The target was a protein from Alphaproteobacteria, annotated as a LuxR family transcriptional regulator. Its sequence, possibly a single domain, was: MIIDSHCHLNMKDFNGDLTNIISNAKRNSIGGMLTISTKIDEFKSISNIAKNNENIWYSLGIHPHNVDQSINDIENVVEKYSEDKKFIGIGETGLDYFYKNTNKNLQIQSFIKHIQLSRDTNLPIIVHTREADKDTIRILKNEYNKKPFKGLIHCFTATQELANEVLKLGFFISISGIITFKNAEPLRKVVKSIPKERLLIETDAPYLSPVPLRGKRNEPANVIHTANYLASLLNIPQNDLYEQTTRNFFNLFSKAEFIK

The site consisted mostly of loops, with aromatic side chains set among basic ones. Against it lay a 122-residue nanobody, which began as: QWQLVESGGGLVQAGGSLRLSCTASGFTFSFLTMGWYRQTAGNEREWVAFINSQGLTKYADSVKGRFTISRDNAKNTVYLQMNSLKPEDTAVYYCATLDVYGSSPRPDVLYWGQGTPVTVSS

Folding the sequences together gives this model.
Amino acid sequence: MIIDSHCHLNMKDFNGDLTNIISNAKRNSIGGMLTISTKIDEFKSISNIAKNNENIWYSLGIHPHNVDQSINDIENVVEKYSEDKKFIGIGETGLDYFYKNTNKNLQIQSFIKHIQLSRDTNLPIIVHTREADKDTIRILKNEYNKKPFKGLIHCFTATQELANEVLKLGFFISISGIITFKNAEPLRKVVKSIPKERLLIETDAPYLSPVPLRGKRNEPANVIHTANYLASLLNIPQNDLYEQTTRNFFNLFSKAEFIK
Amino acid sequence: QWQLVESGGGLVQAGGSLRLSCTASGFTFSFLTMGWYRQTAGNEREWVAFINSQGLTKYADSVKGRFTISRDNAKNTVYLQMNSLKPEDTAVYYCATLDVYGSSPRPDVLYWGQGTPVTVSS
Repeated sequence: MIIDSHCHLNMKDFNGDLTNIISNAKRNSIGGMLTISTKIDEFKSISNIAKNNENIWYSLGIHPHNVDQSINDIENVVEKYSEDKKFIGIGETGLDYFYKNTNKNLQIQSFIKHIQLSRDTNLPIIVHTREADKDTIRILKNEYNKKPFKGLIHCFTATQELANEVLKLGFFISISGIITFKNAEPLRKVVKSIPKERLLIETDAPYLSPVPLRGKRNEPANVIHTANYLASLLNIPQNDLYEQTTRNFFNLFSKAEFIK
Repeated sequence: QWQLVESGGGLVQAGGSLRLSCTASGFTFSFLTMGWYRQTAGNEREWVAFINSQGLTKYADSVKGRFTISRDNAKNTVYLQMNSLKPEDTAVYYCATLDVYGSSPRPDVLYWGQGTPVTVSS
């Protein structure tokens, strides 16, 4: 059994065939999925997808690309979902400095507010970082020293330094289909250094299809290609990787209940 | 089969405008990051503009304020509106699908178009 720890099932790219996408994933040994919000207006649709499907969970958060003044309301809006057993994580949140039209100060404010939510809800934080490793490390360390929290770095493409620092905080690191890409050799080197007990796997669907499916819409069923590549990279049996990453998922997301 | 077809290139006077189009087929277009590159004779292709699946954009410094990238997911088409053109904008312009991730200095290009030539006369 494999868990896709990060996908976006509410995206309009899945309109018209979402039921088939979920069914295909289950037929291909994907026993569960965590679907991730990126803004407040997605919360209702993403929670409904999880409600209607066994072993689909969701997270609530505002992606750094979507930060605006609505971060001031996030605590009240998230509270409305606190009794839902399928609400298991805070995110997607973090920092993305790749695009020039982003507001760094508002991203930092939002990231810190999501960390506070993670503490208050006792749910893991799901962190995005791109071209922001120094600030990501600084903020995570400063906030952890105030009061510990749990989390992960999603879709890891960052530096050895980021990996080392977040591992010291007990964080998990999630590996996407990028690990299969031709030019990802520096990433592969860093990933080899990560303890297998700290690894998760994900699709980030509909984005980032692994080899051999590049250029096609990604879907949770495709995480098997990433899992098998990662197992080969780490020189461990495929089934051992499946079991290890699944165990890691439920260790981090302790609120999640798997229904057989 | 995957295909990117550029159009809209040609000859234009300095200060003029062109709109390039790139139509994709065989891809699930709406979740790809699309880009424009250009190449002058004897040089490597250089990036011009990116647009991700959410509509966020990035521009090379040499074209900021003059060029606008946009996309129409219903038509599987990405556009490059080029205004205030200069002779140094003369190049072959290529459409590309790409994965943009992390701190990599070069996005991984999945597929290149065939190119459309643009000549800006003084």

Residues are numbered sequentially along each chain, not by an antibody convention. All structures and binding outcomes here were predictions, with no experimental measurement behind them.

At the outset, the binder's CDR1 loop met target Asp13, Pro206, Tyr207, Lys216 and Arg217, while CDR2 covered target His65, Phe98 and Tyr99. CDR3 reached target Arg130 and Arg214, as well as a patch formed by Thr157, Ile178, Phe181 and Asn183. At each step, a script applied one or more edits to the best design so far.

Under the first edit, Leu110Gln, predicted affinity for the target went down, and the starting design was retained. Leu110, late in the binder's CDR3, had rested against target Arg214. The variant could not be placed reliably, so its contacts were unknown, but a polar amide may have suited the arginine's hydrocarbon stem less well than leucine did.

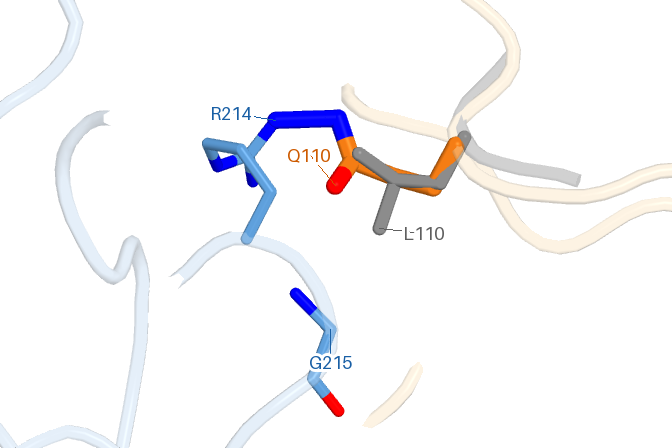
Leu110Gln beside target Arg214 and Gly215, with the old side chain in gray, the new one in orange and target residues in blue. Throughout, dashed lines are the polar contacts of just the one model drawn; some don't hold up in repeat predictions, and the text doesn't count them.

In step 2, computed binding by the Phe31Ile/Tyr101Trp/Asp108Glu variant surpassed that of the starting design, and all three edits were kept. In CDR1, the smaller Ile31 held on to target Pro206 and Tyr207 but gave up Asp13, Lys216 and Arg217. In CDR3, the broader ring of Trp101 extended to target Ala184 and Leu187, leaving Phe181 while still hydrogen bonding to Asn183. Binder Glu108 exchanged the aspartate's salt bridge to target Arg214 for contact with Lys182 and a hydrogen bond to the Asn183 backbone.

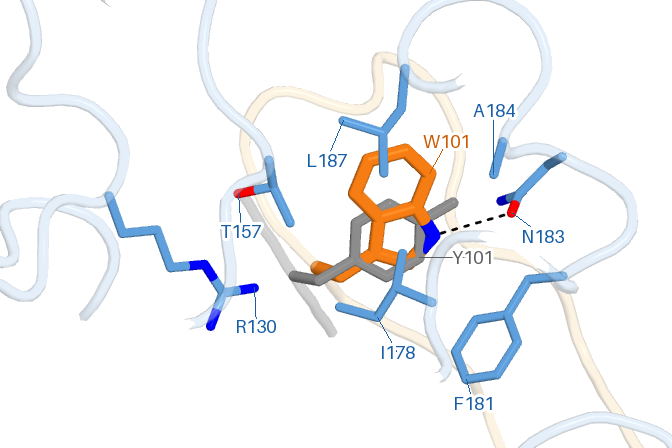
Tyr101Trp among target Thr157, Ile178, Phe181, Asn183, Ala184 and Leu187.

When the binder underwent Trp101Tyr/Glu108Asp in step 3, the complex was expected to form about as readily, and these reversions were not adopted. Binder Tyr101 returned to target Phe181, while Asp108 lay against target Asn183. Since this variant differed from the start only by Phe31Ile, the isoleucine probably accounted for much of the preceding gain.

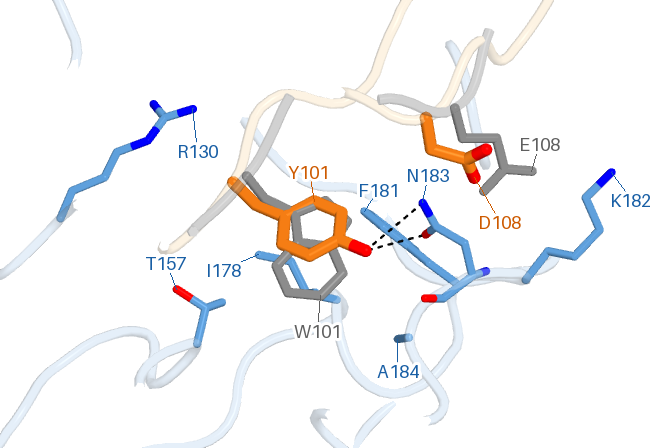
Trp101Tyr/Glu108Asp near target Thr157, Ile178, Phe181, Lys182 and Asn183.

The Ser104Val variant of step 4, modelled with the target, seemed no different as a binder and was set aside. This CDR3 serine had only grazed target Asn183, and valine merely brushed Asn183 and Thr157, apparently burying too little surface to matter.

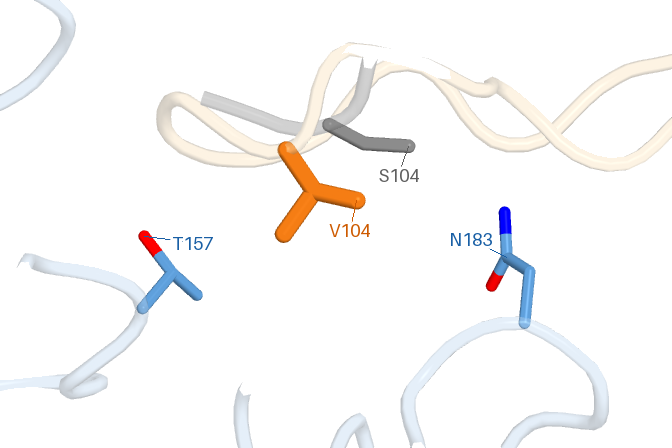
Ser104Val beside target Thr157 and Asn183.

In step 5, Ser104Asp was predicted to leave the binder sticking much as before, so serine stayed. The aspartate found no lasting partner. Elsewhere, binder Glu108 gained a salt bridge to target Arg214, without evident benefit.

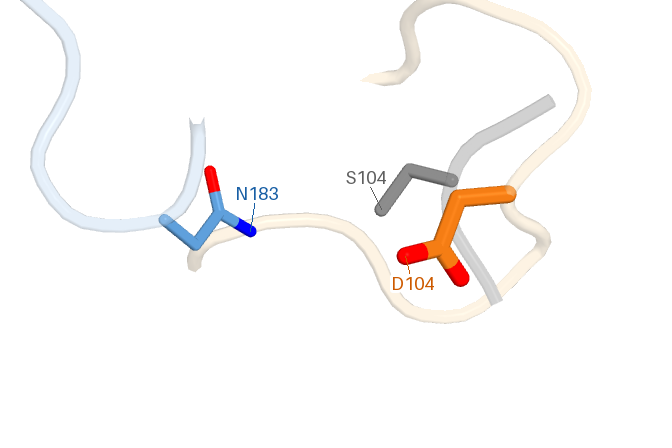
Ser104Asp near target Asn183.

Under Ser30Arg/Leu32Lys/Asp99Ile in step 6, predicted affinity fell steeply, and the edits were discarded. Binder Ser30 had hydrogen bonded to target Asp13, and Leu32 had skimmed target Gly215. Binder Asp99 had lain against target Phe181 while pairing with Arg214. No dependable arrangement emerged for the variant. Removing that salt bridge while adding positive charge near a basic loop was a plausible cause, though no single edit could be blamed.

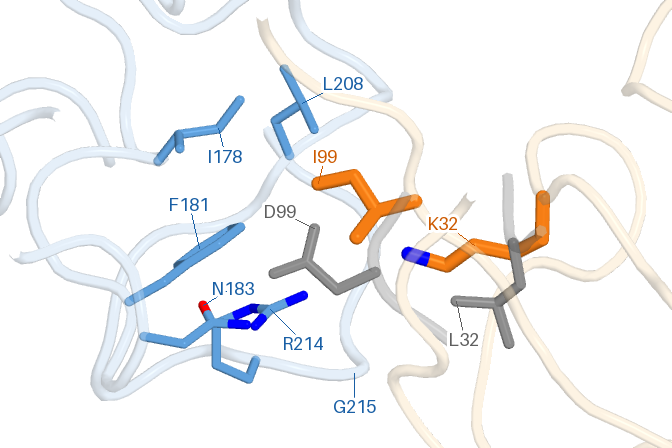
Asp99Ile and Leu32Lys with target Phe181, Leu208, Arg214 and Gly215.

In step 7, modelled binding by the Leu32Tyr/Pro107Val variant exceeded that of the best design so far, and both edits were carried forward. Tyr32 in CDR1 settled against target Gly215 and hydrogen bonded to its backbone and to Arg214, which leucine's side chain could not do. Binder Phe27 and Thr28 also gained contacts with Gly215, although Trp101 lost its hydrogen bond to target Asn183. Val107 in CDR3 had no steady partner, but replacing proline might have helped by freeing the loop.

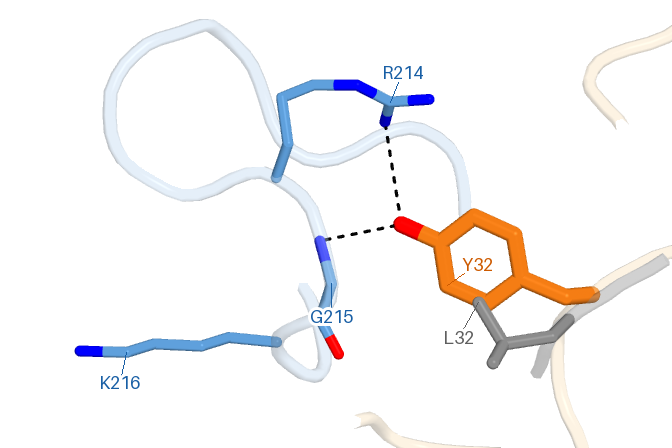
Leu32Tyr beside target Arg214, Gly215 and Lys216.

With Ile31Thr/Leu56Gly/Asp99Arg in step 8, the complex was expected to form far less readily, and the set was rejected. The variant had no trustworthy placement, leaving only the former contacts as a guide. Threonine offered less nonpolar surface to target Pro206 and Tyr207, and glycine removed the CDR2 side chain that had covered target His65 and Tyr99. Arginine replaced the acidic partner of target Arg214 with a potentially repulsive charge.

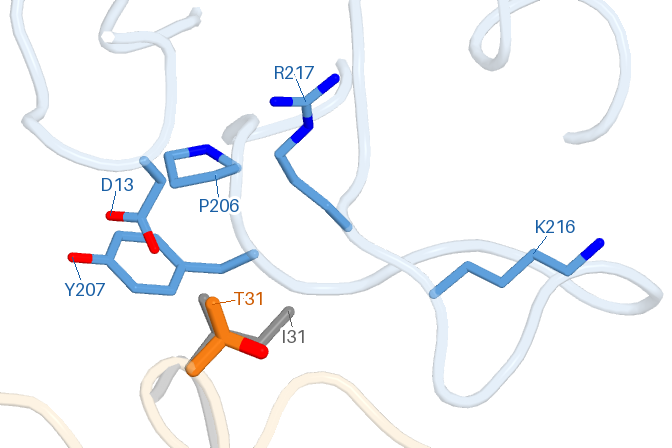
Ile31Thr, laid onto the earlier design's pose, near target Asp13, Pro206, Tyr207 and Arg217.

The Ile31Phe/Gln54Glu/Trp101Tyr variant of step 9 was modelled as a far weaker binder and was dropped. Binder Ile31 had contacted target Pro206 and Tyr207, Gln54 had hydrogen bonded to target His65, and Trp101 had covered the patch around target Ile178. The variant could not be positioned with confidence. Both restored aromatics had been accommodated in the starting design, so the old contacts did not explain a loss this large.

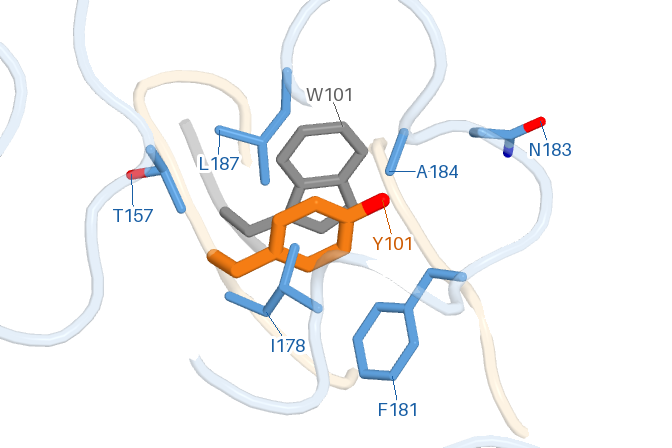
Trp101Tyr among target Thr157, Ile178, Phe181, Asn183 and Ala184.

In step 10, Tyr32Arg was predicted to make the binder stick more tightly, and it was kept. Arg32 still lay against target Gly215, but the tyrosine's hydrogen bonds disappeared, as did those from binder Thr28 to that glycine. Meanwhile, binder Ile31 reached target Asp13 and Arg217, and Trp101 recovered its bond to target Asn183. The benefit may therefore have come from a resettling of the binder's loops.

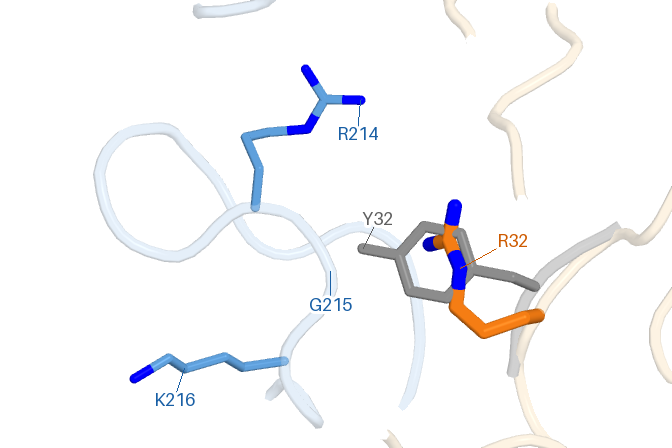
Tyr32Arg beside target Arg214, Gly215 and Lys216.

Under Asp99Glu/Arg106Tyr/Glu108Gln in step 11, computed affinity dropped sharply, and none of these CDR3 edits survived. The binder shifted on the target, and both Asp99 and Glu108 surrendered their salt bridges to target Arg214. The longer Glu99 lay instead at target Tyr207 and Leu208, while neutral Gln108 simply leaned on Arg214. Binder residue 106 moved from target Pro186 to the Ile178 patch. The new contacts apparently could not make up for the disrupted arrangement.

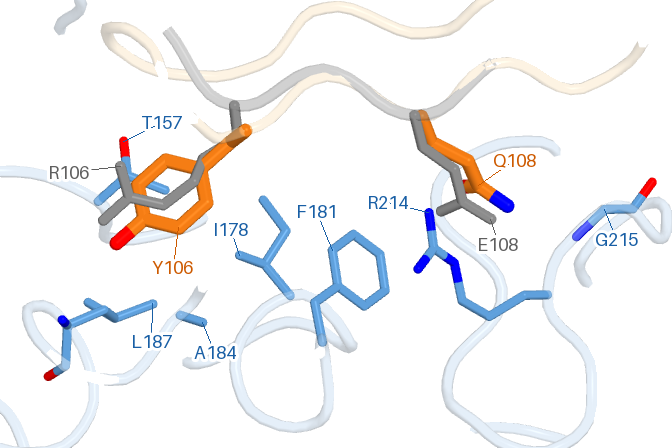
Glu108Gln and Arg106Tyr near target Thr157, Ile178, Ala184 and Arg214, with the old binder laid onto the new pose.

In step 12, predicted binding by the Leu56Asn/Gly102Trp variant trailed far behind that of the best design so far, which stood unchanged. No reliable complex was obtained. Asparagine may have weakened the packing that leucine provided against target His65 and Tyr99. Tryptophan may also have been too bulky where the CDR3 glycine had passed lightly by target Arg130 and Thr157.

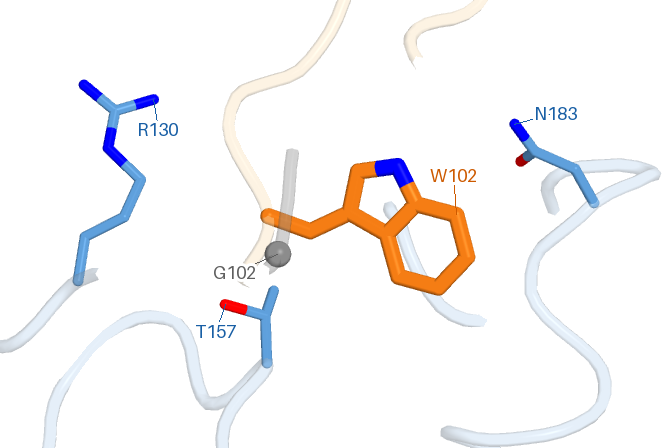
Gly102Trp near target Arg130, Thr157 and Asn183.

After Ile31Leu/Gly102Pro/Arg106Tyr in step 13, the complex was expected to form much less readily, and the edits were abandoned. Binder Leu31 kept the isoleucine's partners, whereas Tyr106 made only faint contact. Binder Pro102 touched target Cys155 and Leu208 and made a backbone hydrogen bond to Arg130. However, its neighbours Val100 and Trp101 lost their bonds to target Arg130 and Asn183, respectively, suggesting that the rigid proline had distorted CDR3.

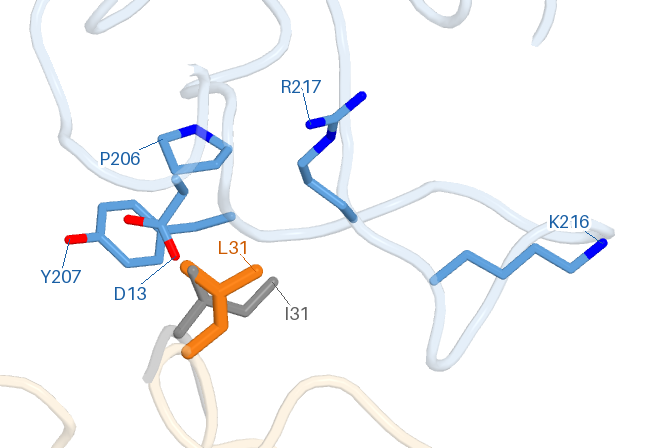
Ile31Leu among target Asp13, Pro206, Tyr207, Lys216 and Arg217.

The Ser30Asn/Gly102Thr variant of step 14 appeared in the model to be a weaker binder and was not retained. Asn30 lacked the serine's hydrogen bond to target Asp13. Binder Thr102 bonded to target Thr157 and Asp204, but nearby Asp99, Val100 and Trp101 lost contacts with target Phe181, Arg130 and Thr157, respectively. Again, a side chain at position 102 seemed to gain contacts at its neighbours' expense.

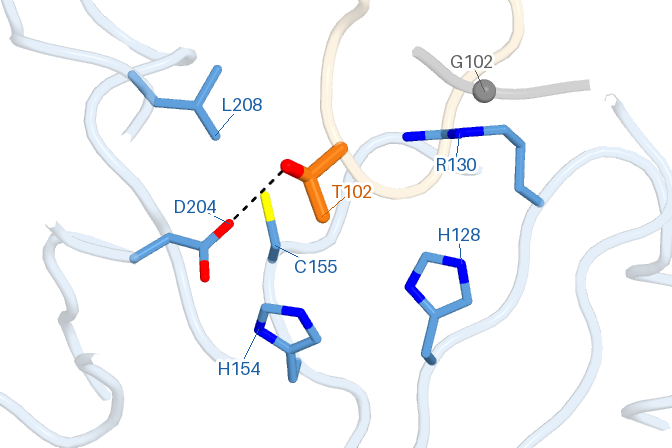
Gly102Thr near target Arg130, Cys155, Asp204 and Leu208, with the old binder laid onto the new pose.

In step 15, Gln54Glu/Pro105Asp/Arg106Asp tightened the binder's predicted hold, giving a new best design so far. Gln54 in CDR2 had by then drifted to the margin of target His65, and glutamate restored a hydrogen bond there. The CDR3 aspartates gave up their predecessors' contacts with target Phe98 and Pro186, while binder Glu108 gained a bond to the backbone of target Lys182. Extra negative charge may have suited this basic site, although the edits were not tested separately.

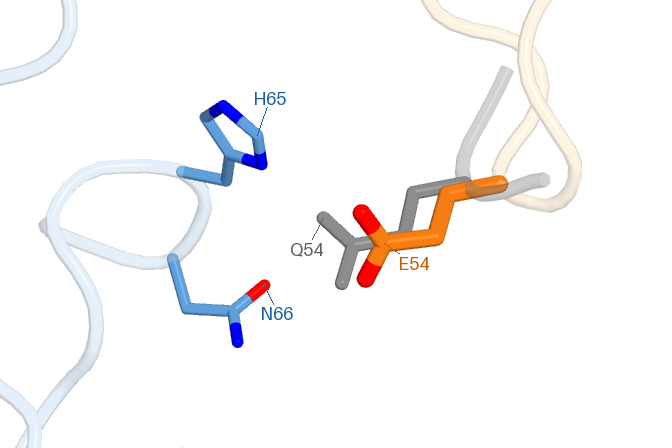
Gln54Glu beside target His65 and Asn66.

Under Leu56Tyr/Gly102Arg in step 16, modelled affinity declined, and the pair was left behind. Binder Tyr56 preserved the packing against target His65 and Tyr99 and added a bond to the His65 backbone. Binder Arg102 kept the backbone bond that glycine now made to target Arg130 and also engaged Thr157. These richer contacts did not explain the loss.

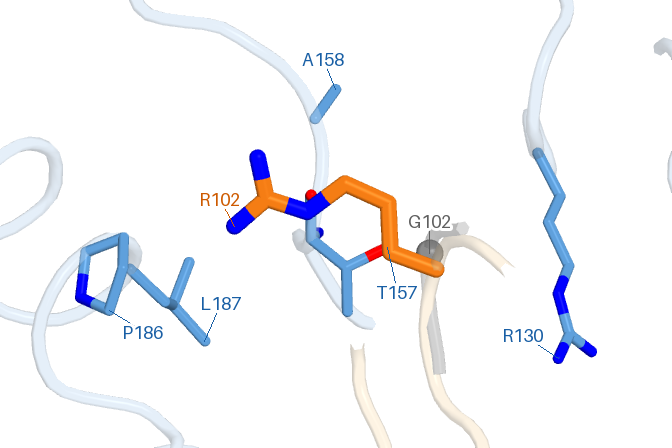
Gly102Arg with target Arg130, Thr157, Ala158, Pro186 and Leu187.

In step 17, computed binding by the Ser53Leu/Val100Asp/Ser104Gly variant fell short of the best design so far, and the edits were declined. Binder positions 53 and 104 remained peripheral. Binder Asp100 formed a salt bridge with target Arg130 and bonded to target Tyr99, but forfeited the valine's packing against Phe98 and its backbone bond to Arg130. Binder Ser30 and Glu54 also lost their hydrogen bonds. The new ion pair perhaps failed to repay these losses and the cost of stripping water from a carboxylate.

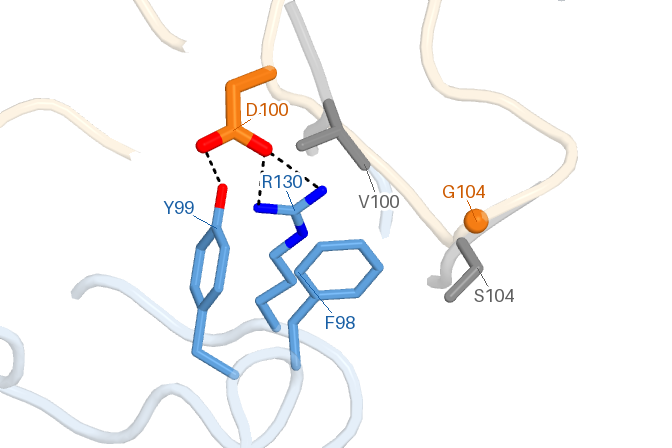
Val100Asp and Ser104Gly near target Phe98, Tyr99 and Arg130, with the old binder laid onto the new pose.

The best design overall came from step 15. It had a confidently modelled interface and was predicted to bind far better than the start. It carried Phe31Ile/Leu32Arg/Gln54Glu/Tyr101Trp/Pro105Asp/Arg106Asp/Pro107Val/Asp108Glu, giving the sequence: QWQLVESGGGLVQAGGSLRLSCTASGFTFSIRTMGWYRQTAGNEREWVAFINSEGLTKYADSVKGRFTISRDNAKNTVYLQMNSLKPEDTAVYYCATLDVWGSSDDVEVLYWGQGTPVTVSS

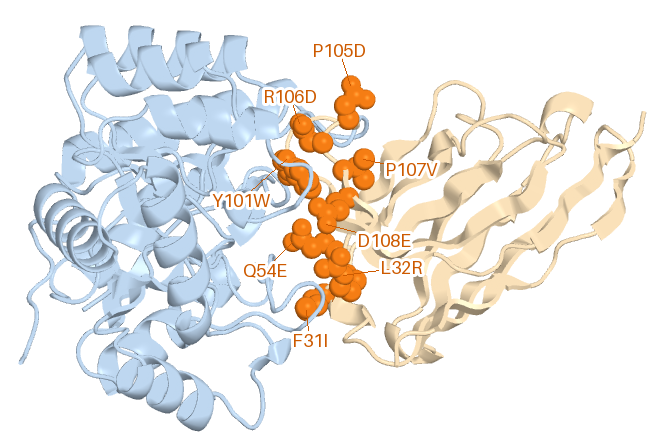
The final complex, with the target in pale blue, the binder in pale orange and side chains that differ from the start as orange spheres.

Taken together, the predictions favored a binder that met target Arg214 with acidic side chains at positions 99 and 108 and a leucine at 110. Aspartate at 99 appeared especially valuable, since every variant that replaced it fared far worse, albeit always alongside other edits. In CDR1, they favored Ile31 against target Pro206 and Tyr207, a small hydrogen-bonding Ser30 at target Asp13, and arginine over tyrosine at binder position 32. The target's His65, Phe98 and Tyr99 were served by nonpolar packing from binder Phe50, Leu56 and Val100, with hydrogen bonds from Asn52, Glu54 and Lys58. A large aromatic at binder position 101 covered the target's Ile178 patch, with no clear advantage established for tryptophan over tyrosine.

Binder position 104 tolerated valine or aspartate, and acids at 105 and 106 accompanied a predicted gain without steady contact of their own. The predictions argued against removing the acidic partners of target Arg214, making the binder's aliphatic contact residues polar, or giving binder Gly102 a side chain, though most of this evidence came from combined edits. Added hydrogen bonds or salt bridges did not by themselves improve predicted binding.